Side-chain replacements in a minibinder against a Bacteroidota thioredoxin

The surface of Bacteroidota thioredoxin covered by the binder comprised an alanine-rich stretch of helix, the loop following it, a serine-rich loop nearer the amino terminus and part of a neighbouring strand region. The binder was a chain of 66 residues with three helices.

Target sequence: MVQELTLDQFQQKVYNLSDANASSSLTYLGDKPAIVDFYASWCGPCRMVAPILEELAGEYEGKIVVYKVNTEKEPDLAAAFGIRSIPSILFIPMSGKPQMLQGAMPKDAFKKAIEEYLLK

Starting binder sequence: QTAEEAMREYVRAVRREAARAGGPRLSSEEYLEIMRRLAGEYATGIDRRYVEQLVRAREFVLRLLQ

All structures and effects were computed, not measured, with each effect resting on a rating of the predicted interface. Each trial was compared with its parent, the best design up to that point.

In the first trial, L26W was predicted to reduce binding sharply. Binder L26 lay in a loop and hydrogen bonded through its backbone to target R84, whereas the variant had no reliable bound structure. The bulky indole may have kept the loop from approaching the target.

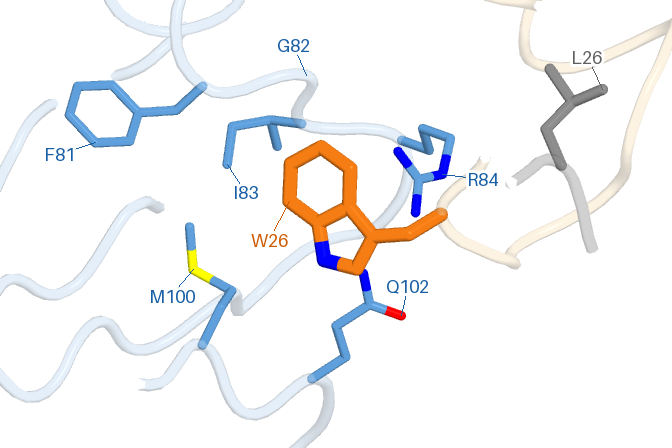
L26W is laid onto the parent's pose near target G82, R84 and M100, with the old side chain gray, the new one orange and target residues blue. Only one of the repeated predictions is pictured each time, with dashes for its possible hydrogen bonds; only those that persist from model to model count as bonds in the text.

In the model, S27W appeared to leave the binder much worse at binding. Binder S27, in the same loop, had only grazed target R84, yet the tryptophan variant could not be placed with confidence. Its small size may have mattered more than its contact.

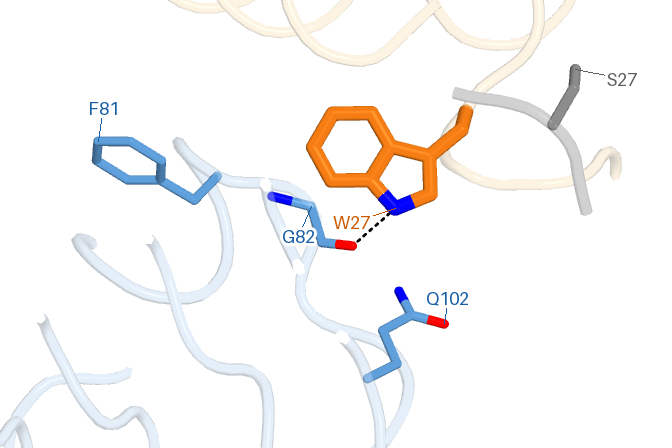
S27W is shown with target F81, G82 and Q102.

Introducing R58V into the third helix greatly lowered predicted affinity. Binder R58 had rested against target A80 and G82 and hydrogen bonded to the A80 backbone, close to the like charge of target R84. Valine gave no dependable complex, perhaps because a branched side chain fitted poorly where the two helices met.

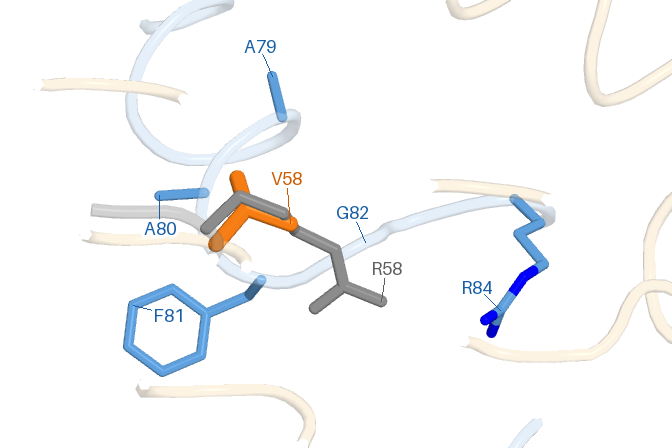
R58V is shown with target A80, G82 and R84.

With V14L/R15L/S28P, predicted binding went down steeply. Binder V14 had made no steady contact, while R15, also in the first helix, brushed target A78, and S28, in the second, brushed target R84. These faint contacts did not explain why the binding mode became uncertain, and no single replacement could be blamed.

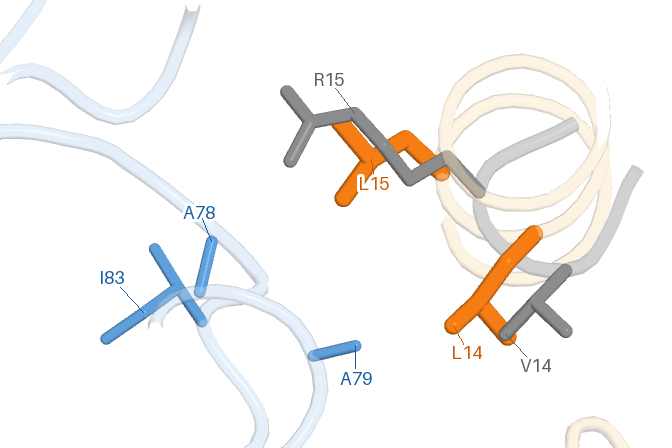
V14L and R15L are shown with target A78, A79 and I83.

F60R left the modelled hold on the target tighter than the parent's. In the third helix, F60 had lain against target A20, S23, S24 and L26. Arginine lay against target A22 and L26 and hydrogen bonded to the backbone of S18, N21 and S24 and to the S24 side chain. This loop apparently suited a long hydrogen-bond donor better than a nonpolar ring. F60R was carried forward.

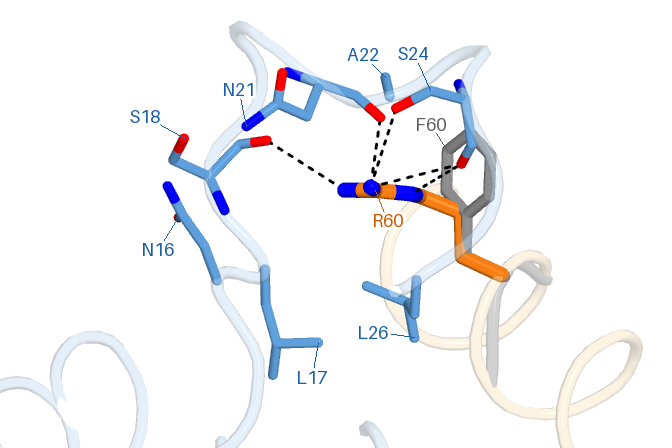
F60R is shown with target S18, N21, A22, S24 and L26.

In this new parent, R60Y reduced predicted binding. Tyrosine touched target A20 and L26 and bonded to the A20 backbone, but gave up the arginine's hydrogen bonds. A hydroxyl on a rigid ring probably could not span the loop as the guanidinium group had.

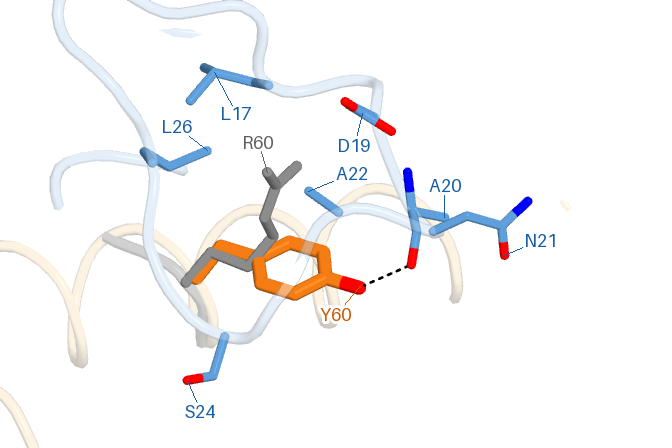
R60Y is shown with target A20, S24 and L26.

R15L/Q53K/R60F appeared in the model to make a far poorer binder, with no trustworthy placement on the target. Binder R15 had skimmed target T71, E72 and P75, and Q53, in the third helix, had met target D19. Reverting to F60 removed the arginine that bonded to the serine-rich loop and probably contributed, although the replacements were not separated here.

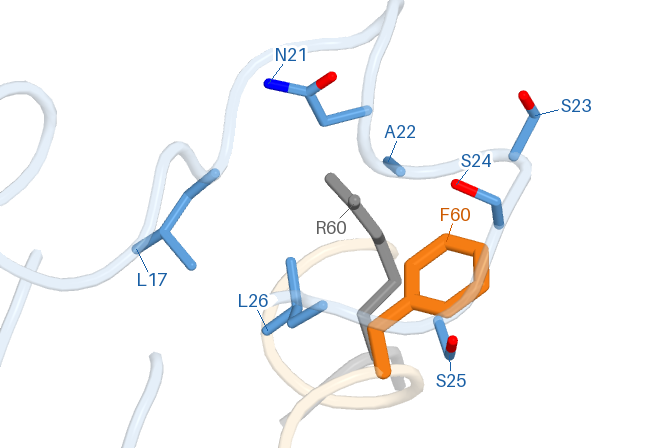
R60F is shown with target N21, A22, S24 and L26.

Introducing R58A raised predicted affinity. Alanine kept the contact with target A80 while giving up the backbone hydrogen bond and the contact with G82. It also removed a positive charge from beside target R84. Since valine had removed that charge too, in an earlier parent, and fared badly, the small size and helical preference of alanine probably mattered as well. R58A was retained.

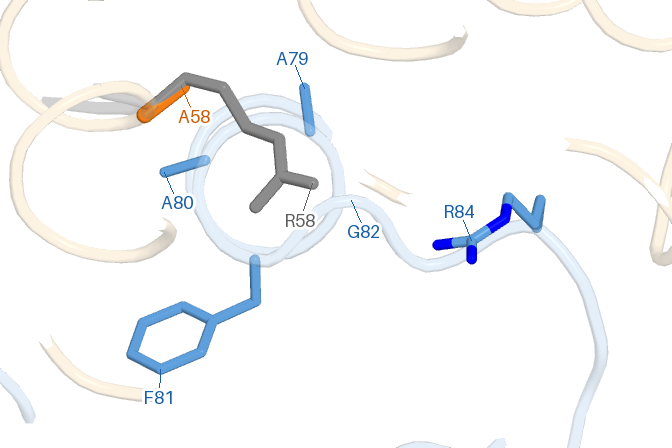
R58A is shown with target A80, G82 and R84.

Predicted binding fell a long way with Y31D. Binder Y31, in the second helix, had covered target G82 and R84. Aspartate still touched R84 and formed a salt bridge with it, but no longer reached G82. Binder R15 also lost a hydrogen bond to the target T71 backbone, and binder M35 parted from target A79. Charge pairing seemed a poor substitute for a broad ring over the exposed glycine.

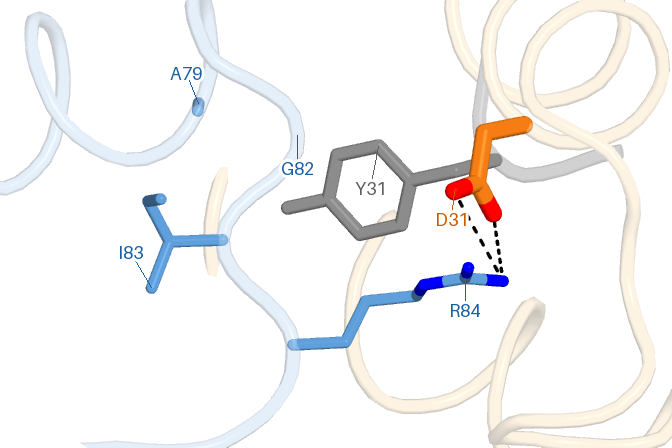
Y31D is shown with target A79, G82 and R84.

V61L left the computed hold about as it was, and was not kept. Binder V61, in the third helix, had contacted target A80 and F81, and leucine additionally reached L17 and L26. Binder S28 gained a hydrogen bond to target R84, but binder M7 and R56 lost contact with target D76 and A22, respectively, and binder R60 lost its bond to the target S24 side chain. The gains and losses may have cancelled.

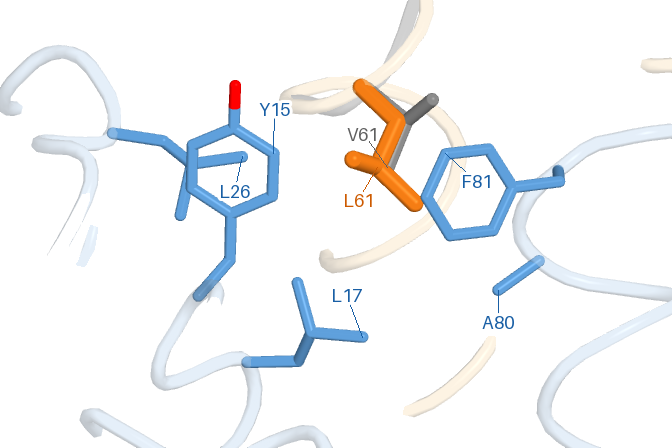
V61L is shown with target L17, L26, A80 and F81.

In the same parent, L54R was predicted to weaken binding. Binder L54, in the third helix, had sat against target D76 and A80, whereas arginine formed a salt bridge with D76 and left A80. Binder M7 also left target D76, although binder L26 gained packing with target R84 and binder Y31 bonded to the target A79 backbone. Nonpolar cover of A80 was probably worth more here than the ion pair.

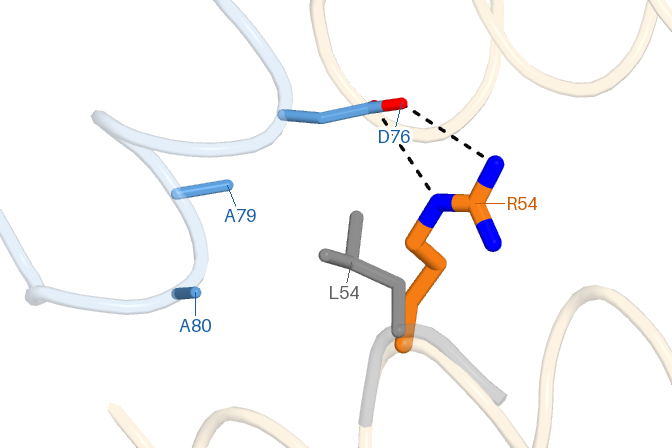
L54R is shown with target D76, A79 and A80.

In the model, A58L appeared to leave the binder far worse at engaging the target. Leucine reached target F81 as well as A80, and binder Y50 gained packing and a hydrogen bond with target D76. However, binder M7, M35 and L54 lost their respective contacts with target D76, A79 and A80. The branched side chain may have acted as a wedge, consistent with the earlier valine result.

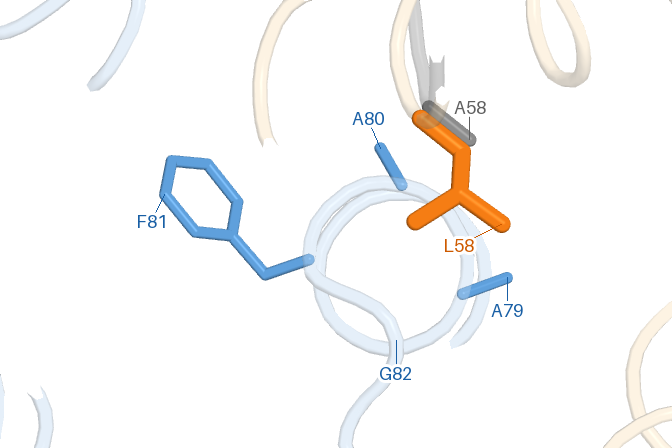
A58L is shown with target A79, A80 and F81.

Introducing P24E/L26Y/V61Y lowered predicted affinity severely, and no convincing complex emerged. Binder P24, in a loop, had touched target S85, the binder L26 backbone had bonded to target R84, and binder V61 had met target A80 and F81. Crowding by the new rings or a loss of loop rigidity was plausible, but neither was isolated.

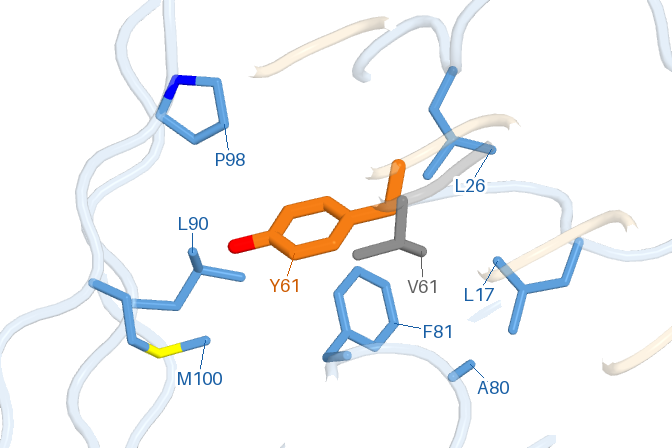
V61Y is shown with target L26, A80, F81 and P98.

With A18T, predicted binding went up. Binder A18, in the first helix, had made no lasting contact, whereas threonine reached target R84. Binder R15 gained a salt bridge with target E72, and binder Y31 a hydrogen bond to the target A79 backbone, while binder M7, M35 and V61 left target D76, A79 and A80, respectively. The slightly larger side chain may have settled the binder more favorably around R84. A18T joined the parent.

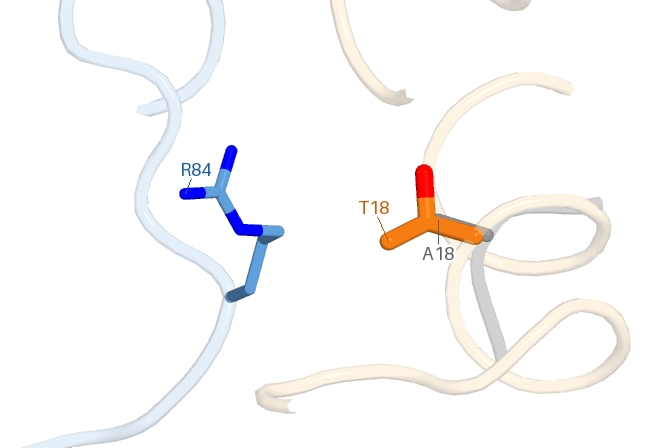
A18T is shown with target R84.

Y50R left the modelled hold essentially unchanged and was not adopted. Neither side chain at this third-helix position engaged the target steadily. Binder R56 and R60 lost contact with target A22, at no evident cost.

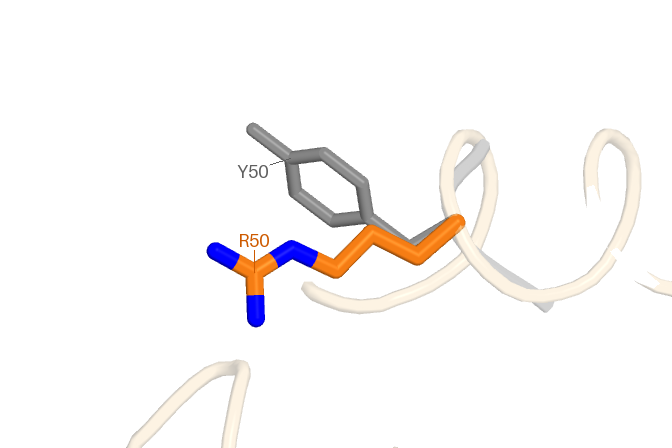
Y50R is shown with no target residue close enough to draw.

In this binder, L62S did not appreciably alter predicted binding and was set aside. Neither residue at this third-helix site made steady contact with the target, which probably explained the tolerance, although binder V61 regained target A80.

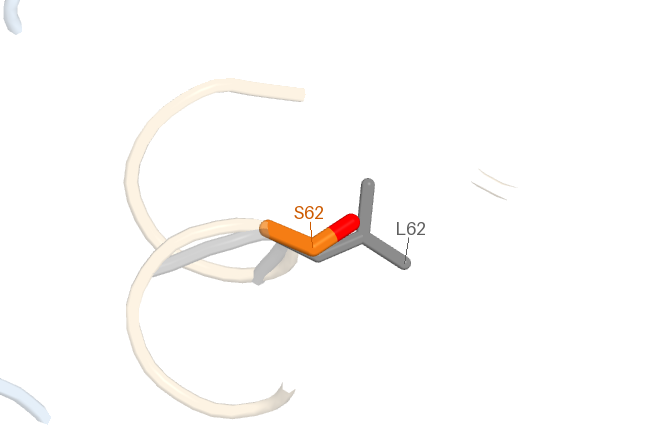
L62S is shown without target residues, as none lay close enough.

G45P/D47N/Y50R appeared in the model to leave the binder better at binding. Binder positions 45, in a loop, and 47, in the third helix, had no steady target contact before or after, but R50 now formed a salt bridge with target D76. Binder R15 lost its bond to the target T71 backbone. Because Y50R alone had been neutral, a stiffer loop or the removal of a nearby negative charge may have helped direct the arginine. All three were carried forward, their separate contributions unresolved.

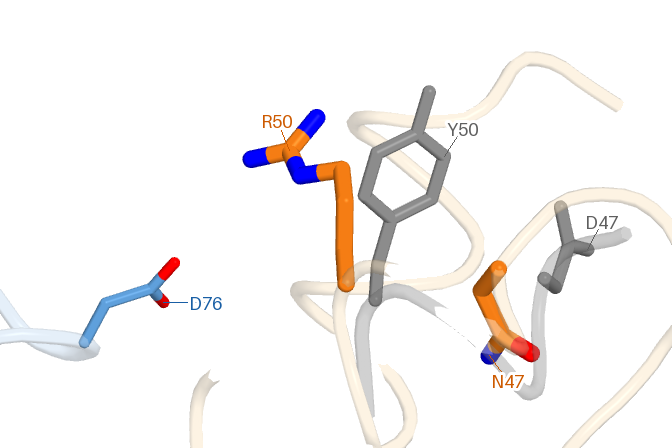
D47N and Y50R are shown with target D76.

Introducing T18S kept predicted affinity about level, and threonine stayed in the parent. Serine lost the contact with target R84, while binder R63 gained a hydrogen bond to the target S24 backbone. Either that bond compensated, or direct packing was not the main benefit of threonine.

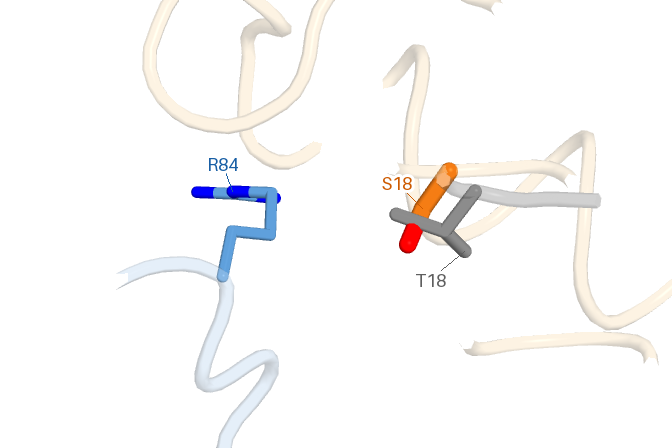
T18S is shown with target R84.

Predicted binding dropped markedly with M7R/V61E/R63A, and the bound arrangement became uncertain. Binder M7, in the first helix, had scarcely met target D76, V61 had rested on target F81, and R63, in the third helix, had bonded to the target A22 backbone. A carboxylate against the nonpolar F81 was a likely penalty, but it was not tested alone.

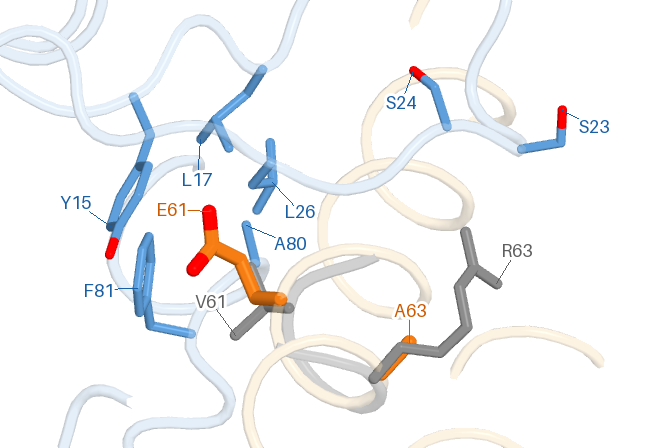
V61E and R63A are laid onto the parent's pose near target S24, L26, A80 and F81.

The best design overall carried A18T/G45P/D47N/Y50R/R58A/F60R. It was predicted to bind far better than the starting design, with a confidently modelled interface.

Final binder sequence: QTAEEAMREYVRAVRRETARAGGPRLSSEEYLEIMRRLAGEYATPINRRRVEQLVRAAERVLRLLQ

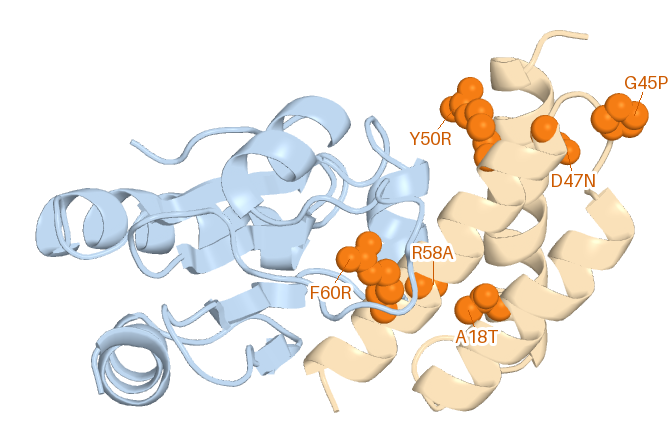
The whole final complex is shown with the target pale blue, the binder pale orange and the side chains that differ from the start as orange spheres.

Taken together, the predictions favored a close, nonpolar fit of the binder's third helix over target A80 and F81, with leucine at binder position 54, alanine at 58, and valine or leucine at 61. Beside this patch they favored an aromatic ring at binder position 31, over target G82 and R84, and an arginine at 60 to donate hydrogen bonds to the serine-rich loop. Threonine or serine suited binder position 18, and binder R50 paired with target D76 when accompanied by P45 and N47. Binder L64 covered target Y15, L26 and P98, while binder V11, L65 and Q66 met target P75, P98 and K97, respectively, although none of these positions was varied.

The predictions disfavored tryptophan at binder positions 26 and 27, valine or leucine at 58, and aromatic rings at 60. They also disfavored trading the packing at binder positions 31 and 54 for a salt bridge, even where the target offered a complementary charge.